The target was a peptidylprolyl isomerase.

Target sequence: MGVTKETKKPGNGQCPQRGQTVGVHYVGTLTNGQKFDSSRDRNKIFEFGLGMGQVIRGWDEGVAQMSIGEVAVLTCTPDYAYGPQGYPPVIPPNSTLLFEVELIHIK

Starting binder sequence: MKNEAELRKKLEELISKVEAFKEKYLKDDEEFEKLFEALEDFNNKLGDALIFSAIAKKILEIIKKKSPEEGKKFKKLVDEIEEILRQ

Every structure and every effect on binding described here was predicted by computation, not measured.

## Design 1: Lys34 and Ala49

With asparagine in place of Lys34 and phenylalanine in place of Ala49, the binder ranked lower than the starting sequence, which remained the working design. Position 34, in helix 2, still rested on target Pro89. In helix 3, Phe49 met target Phe46 as alanine had, but lost the hydrogen bond between its backbone and that of target Gln54. Helix 4 also lost its salt bridges to target Lys44. Neither mutation could be blamed alone.

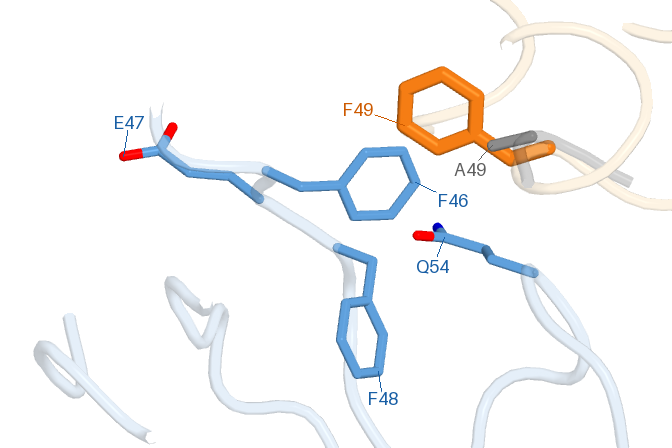
Phenylalanine in place of Ala49 near target Phe46 and Gln54, with the old side chain gray, the new one orange and target residues blue. In every panel, a dashed line is a polar contact in that particular model; a bond that most other predictions lack is treated as absent in the text.

## Design 2: Asp79 and Glu82

Glutamate in place of Asp79 and leucine in place of Glu82 weakened the modelled interaction. Both original helix 4 residues had formed salt bridges with target Lys44. Glu79 preserved its bridge, whereas the uncharged Leu82 found no lasting partner. The missing charge pair may have outweighed new hydrogen bonds elsewhere, to target Arg42 and Gln54.

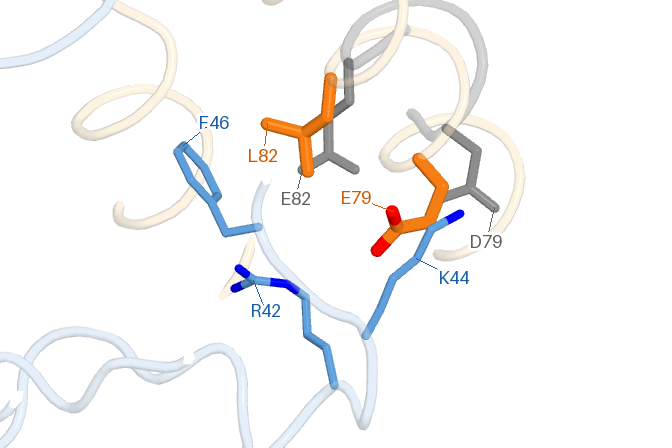
Glutamate in place of Asp79 and leucine in place of Glu82, beside target Arg42, Lys44 and Phe46.

## Design 3: Gly47 and Leu50

This design put tyrosine in place of Gly47 and phenylalanine in place of Leu50, and it ranked far lower. Gly47, in a loop, had only grazed target Tyr87, while Leu50, in helix 3, had occupied a hydrophobic pocket of target Tyr26, Phe46, Ile56, Trp59 and Phe99. The altered binder could not be placed reliably, so crowding by either new ring was only a possible explanation.

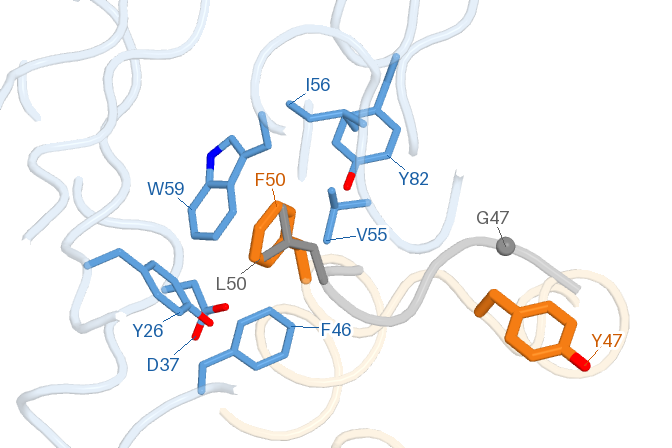
Phenylalanine in place of Leu50 and tyrosine in place of Gly47, with target Tyr26, Phe46, Trp59 and Tyr82.

## Design 4: Leu50

Isoleucine in place of Leu50, on its own, made the modelled interaction much weaker. The new side chain kept target Phe46 and Trp59 and picked up Val55, but no longer reached Tyr26, Ile56 or Phe99. Isoleucine matches leucine in size and branches closer to the backbone, which suggested that the pocket was sensitive to shape.

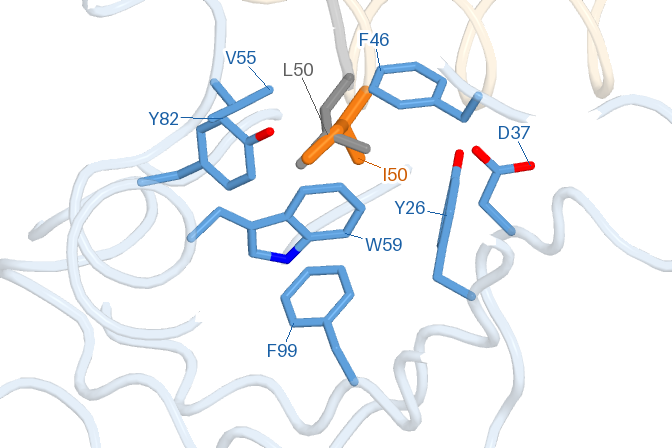
Isoleucine in place of Leu50 among target Tyr26, Phe46, Val55, Trp59 and Phe99.

## Design 5: Ala49, Leu50, Ile51 and Glu82

Four mutations came together: phenylalanine in place of Ala49, isoleucine in place of Leu50, valine in place of Ile51 and tyrosine in place of Glu82. The result ranked far below the working design. Phe49 again lacked the backbone bond to target Gln54, and Ile50 retained only target Trp59. Ile51 had lain against target Tyr82, Tyr87 and Val90, and the shorter valine missed Val90. The binder's new tyrosine gave up the salt bridge to target Lys44. Ile50, already costly alone, probably explained part of the decline.

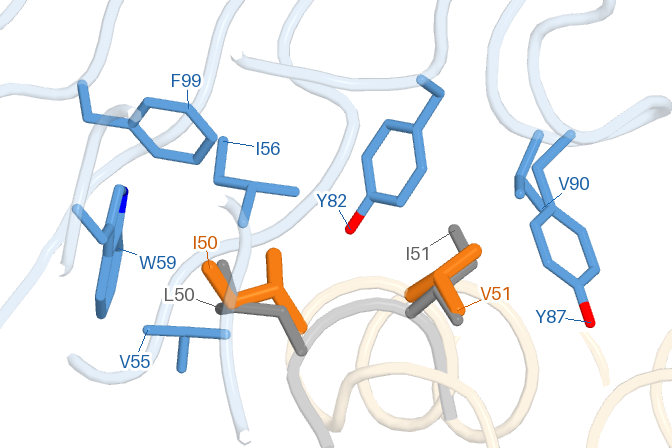
Isoleucine in place of Leu50 and valine in place of Ile51, with target Trp59, Tyr82, Tyr87 and Val90.

## Design 6: Lys58

With serine in place of Lys58, the modelled interaction got weaker. The lysine, in helix 3, had leaned on target Val90, while serine made no persistent contact. Salt bridges from binder Lys57 to target Asp41 and from binder Arg86 to target Glu47 also disappeared. Lysine has a long hydrocarbon stem, and serine was probably too short to replace its packing.

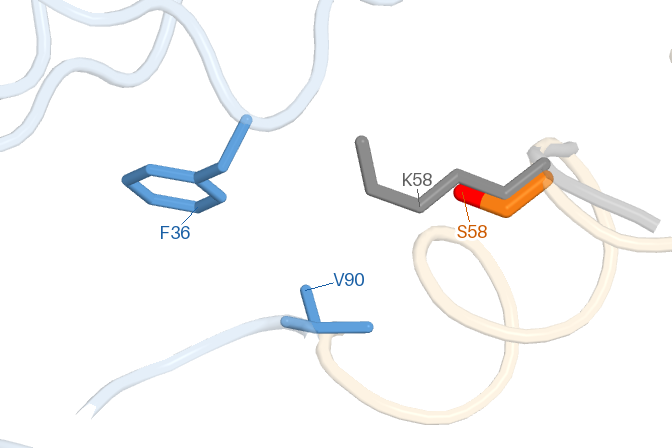
Serine in place of Lys58 near target Phe36 and Val90.

## Design 7: Leu50, Ile51, Glu82 and Arg86

Isoleucine in place of Leu50 and valine in place of Ile51 were combined with serine in place of Glu82 and tyrosine in place of Arg86. The design ranked much lower. Ile50 fell short of target Ile56 and Phe99, and Val51 of target Val90. Helix 4 lost its salt bridges to target Lys44 and Glu47, although binder Tyr86 settled against target Phe46. Poorer pocket fit and lost charge pairs may both have contributed.

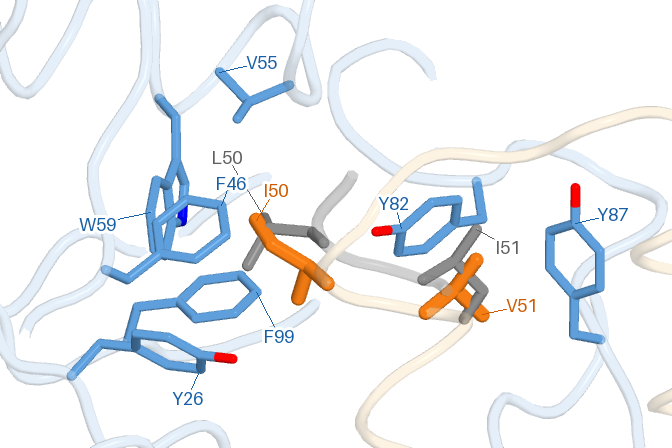
Isoleucine in place of Leu50 and valine in place of Ile51, near target Tyr26, Phe46, Trp59 and Tyr87.

## Design 8: Asn43

Alanine in place of Asn43 strengthened the modelled interaction, and this sequence became the working design. Neither residue, in helix 2, had a stable contact with the target, so the contacts did not explain the gain. Alanine favors helices more than asparagine does and may have steadied the binder's own fold.

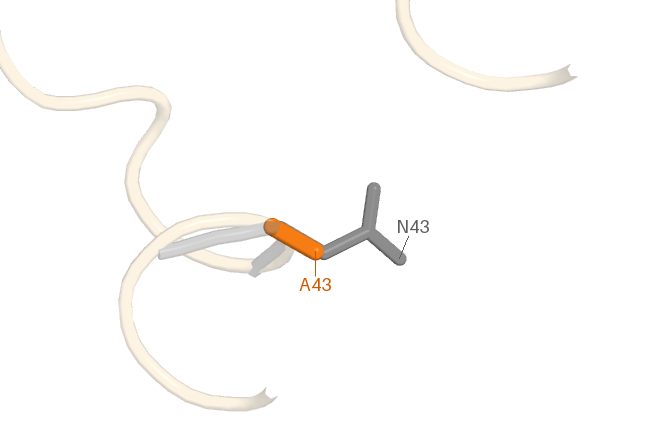
Alanine in place of Asn43, with no target residue close enough to be drawn.

## Design 9: Asp48 and Gln87

Carrying alanine in place of Asp48 and lysine in place of Gln87, the binder ranked far below the new working design. Asp48, in the loop before helix 3, had nestled against target Val55 and Tyr82 and hydrogen-bonded to that tyrosine. The binder's terminal Gln87 had merely brushed target Gln54. Losing the aspartate seemed the likelier cause, but the mutations were not separated and no dependable bound arrangement emerged.

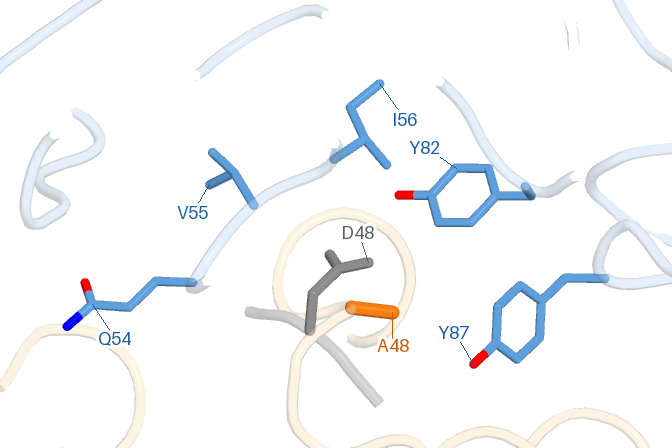
Alanine in place of Asp48 beside target Val55, Ile56 and Tyr82.

## Design 10: Lys34 and Glu82

Valine in place of Lys34 and tryptophan in place of Glu82 left the modelled interaction far weaker. Val34 stayed against target Pro89, while Trp82 traded the salt bridge with target Lys44 for contact with target Phe46. Binder Asp79 lost its own bridge, and binder Phe42 its backbone hydrogen bond to target Tyr87. Aromatic packing apparently did not make up for these polar contacts.

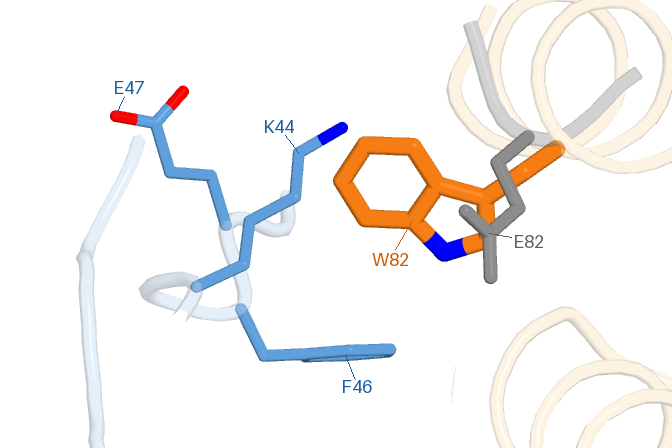
Tryptophan in place of Glu82 near target Lys44, Phe46 and Glu47.

## Design 11: Leu35 and Lys57

Methionine in place of Leu35, paired with leucine in place of Lys57, ranked lower. Met35, in helix 2, kept target Pro89 and added Val90, and Leu57 lay against target Arg42 as lysine had. Elsewhere, binder Lys45 gained hydrogen bonds to target Gln85 and Gly86, while binder Phe42 lost its bond to target Tyr87 and Ile51 parted from target Val90. This mixed exchange gave no clear reason for the decline.

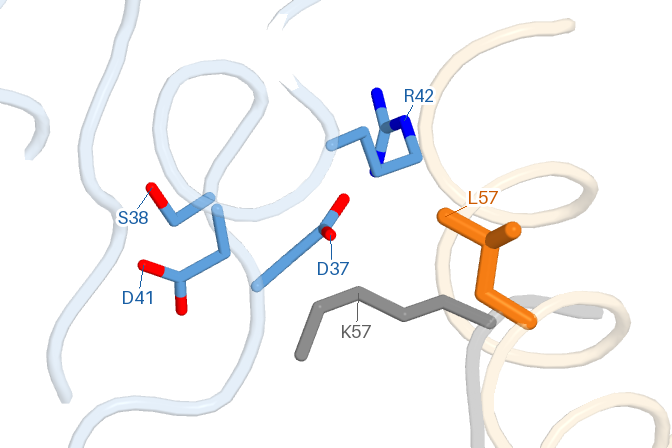
Leucine in place of Lys57 beside target Asp37, Asp41 and Arg42.

## Design 12: Ile51, Ile55, Lys58 and Glu82

The binder received valine in place of Ile51, glutamine in place of both Ile55 and Glu82, and serine in place of Lys58. Its modelled interaction became much weaker, and its position on the target was uncertain. The three original helix 3 residues had together covered target Tyr82, Tyr87 and Val90, and Glu82 had paired with target Lys44. Removing hydrophobic surface and a charge at once plausibly cost too much.

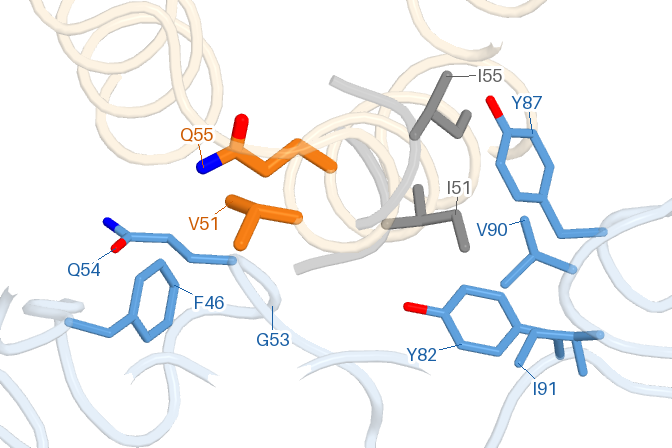
Valine in place of Ile51 and glutamine in place of Ile55, with target Tyr82, Tyr87 and Val90.

## Design 13: Leu50

A single mutation, methionine in place of Leu50, ranked far lower. Methionine touched target Phe46, Val55, Trp59 and Phe99 but missed Tyr26 and Ile56, and the neighboring binder Ile51 lost its backbone hydrogen bond to target Tyr82. Together with the isoleucine result, this suggested that hydrophobicity was insufficient and that leucine's forked tip suited the pocket.

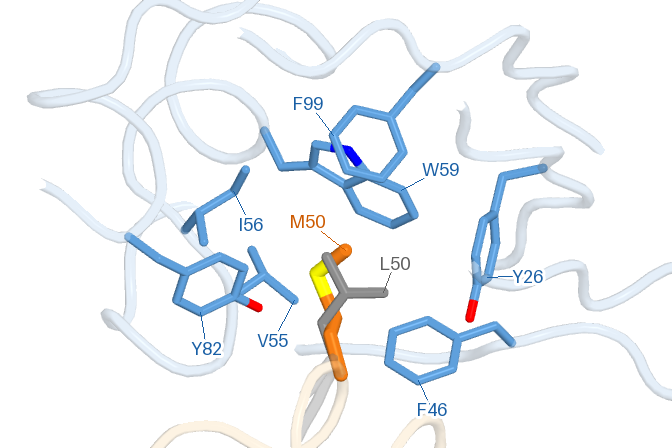
Methionine in place of Leu50 among target Tyr26, Phe46, Ile56, Trp59 and Phe99.

## Design 14: Ala38, Phe42, Ala49 and Lys58

Glutamine in place of Ala38, tyrosine in place of Phe42, methionine in place of Ala49 and serine in place of Lys58 greatly weakened the modelled interaction. Gln38 gained packing against target Pro89, and Met49 against target Phe46 and Gln54. However, Tyr42 lost the backbone bond to target Tyr87, Ser58 left target Val90, and binder Glu82 lost its salt bridge. Only Ser58 had been tested alone, and its smaller penalty suggested that the other mutations added to the damage.

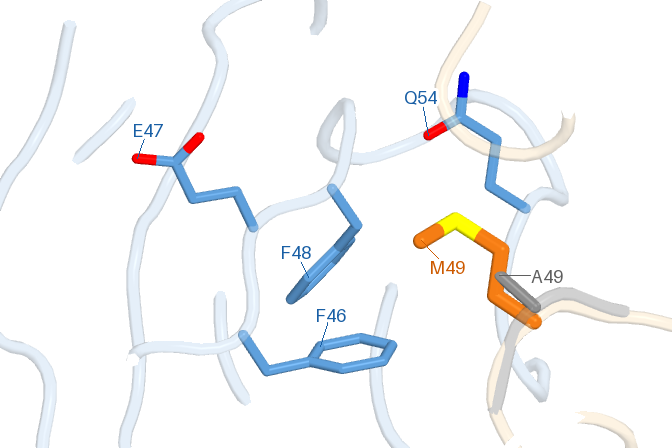
Methionine in place of Ala49 near target Phe46, Glu47 and Gln54.

## Design 15: Ile51

With leucine in place of Ile51, the binder ranked much lower. Leucine preserved the backbone hydrogen bond to target Tyr82 and the packing against target Tyr82 and Tyr87, but not Val90. Binder Lys57 also came away from target Arg42, and new contacts elsewhere did not compensate. Isoleucine's shape may have seated helix 3 better, though these modest changes did not fully explain so large a drop.

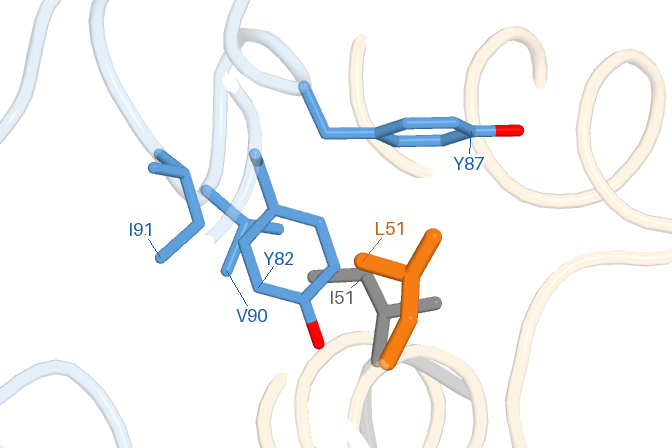
Leucine in place of Ile51 beside target Tyr82, Tyr87, Val90 and Ile91.

## Design 16: Lys45 and Ala49

Arginine in place of both Lys45 and Ala49 made the modelled interaction stronger, and both joined Ala43 in the working design. Lys45, in helix 2, had scarcely reached target Gln85. Arg45 lay along target Gln85 and Tyr87 and hydrogen-bonded to Gln85 and the Gly86 backbone. Arg49 kept the backbone bond to target Gln54, adding contact with target Phe46 and a hydrogen bond to the Glu47 backbone.

Arginine combines a long stem with several hydrogen-bond donors, which probably suited both sites, although neither mutation was isolated. The gain came even though binder Leu50 lost target Phe99 and binder Ile51 lost target Val90.

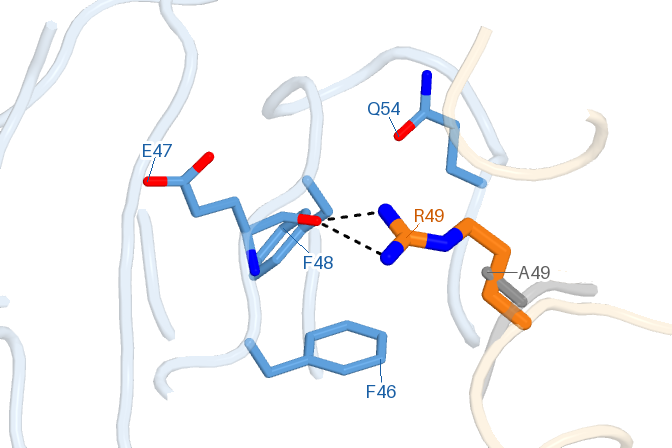
Arginine in place of Ala49 near target Phe46, Glu47 and Gln54.

## Design 17: Ser53, Lys57, Lys66 and Leu85

This design had leucine in place of Ser53, serine in place of Lys57, valine in place of Lys66 and methionine in place of Leu85. It ranked higher, and all four mutations were kept. In helix 3, Ser53 had hydrogen-bonded to target Arg42, whereas Leu53 packed against target Arg42 and Phe46. Ser57 took up hydrogen bonding to Arg42, giving up lysine's salt bridge to target Asp41. Val66 and Met85, like their predecessors, had no lasting target contact.

Binder Lys58 also reached target Phe36 and Glu82 regained target Lys44, while binder Arg49 lost its backbone bond to target Gln54. Adding packing while keeping a polar partner for Arg42 may have helped, but no single mutation could be credited.

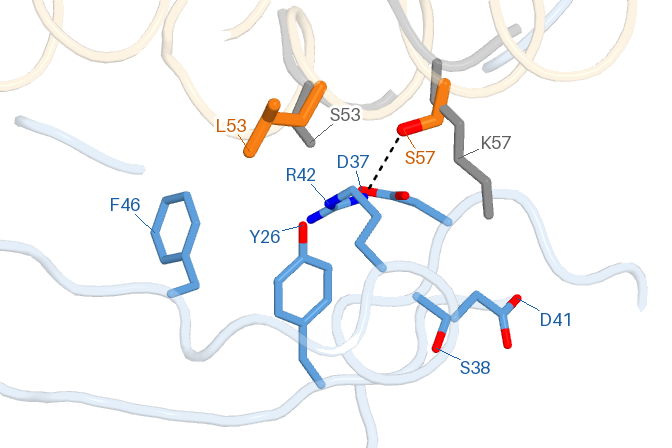
Leucine in place of Ser53 and serine in place of Lys57, with target Asp41, Arg42 and Phe46.

## What the predictions favored

The best binder was design 17, which ranked far higher than the start and had a confidently predicted interface. It carried Ala43, Arg45, Arg49, Leu53, Ser57, Val66 and Met85.

Final binder sequence: MKNEAELRKKLEELISKVEAFKEKYLKDDEEFEKLFEALEDFANRLGDRLIFLAIASKILEIIKKVSPEEGKKFKKLVDEIEEIMRQ

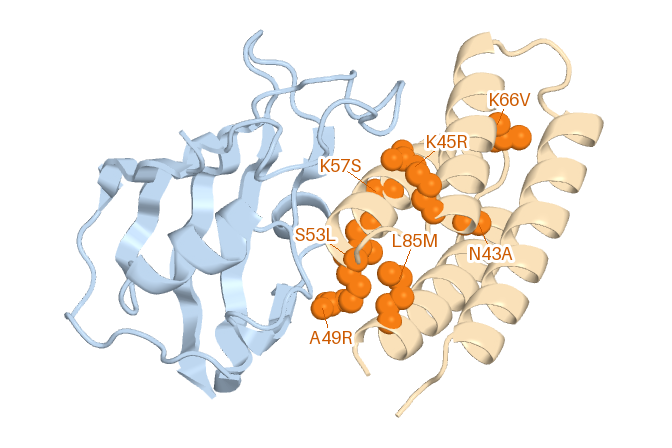
The whole final complex, with the target pale blue, the binder pale orange and side chains that differ from the start as orange spheres.

The predictions favored a precisely shaped hydrophobic center: leucine at binder position 50 against target Tyr26, Phe46 and Trp59, and isoleucine at 51 against target Tyr82 and Tyr87. Beside them, binder Asp48 hydrogen-bonded to target Tyr82 and the Ile56 backbone, though its contribution was never tested alone.

Around this center, the favored design used arginines at 45 and 49 to combine packing with hydrogen bonds to the target's backbone, and leucine at 53 with serine at 57 to engage target Arg42. The evidence for these came from combined mutations. Binder Lys34 and Leu35 covered target Pro89, Ile55 met target Tyr87, and the long Lys58 reached target Phe36 and Val90. An acid at binder position 82 and a base at 86 complemented target Lys44 and Glu47, while alanine was preferred to asparagine at 43 without any steady target contact.

The clearest changes to avoid were isoleucine or methionine at 50, leucine at 51 and serine at 58, each of which weakened the modelled interaction by itself. Every design that replaced Asp48 or Glu82 also ranked lower, always alongside other mutations. Overall, the predictions favored preserving the center exactly and adding packing and hydrogen bonds around its rim.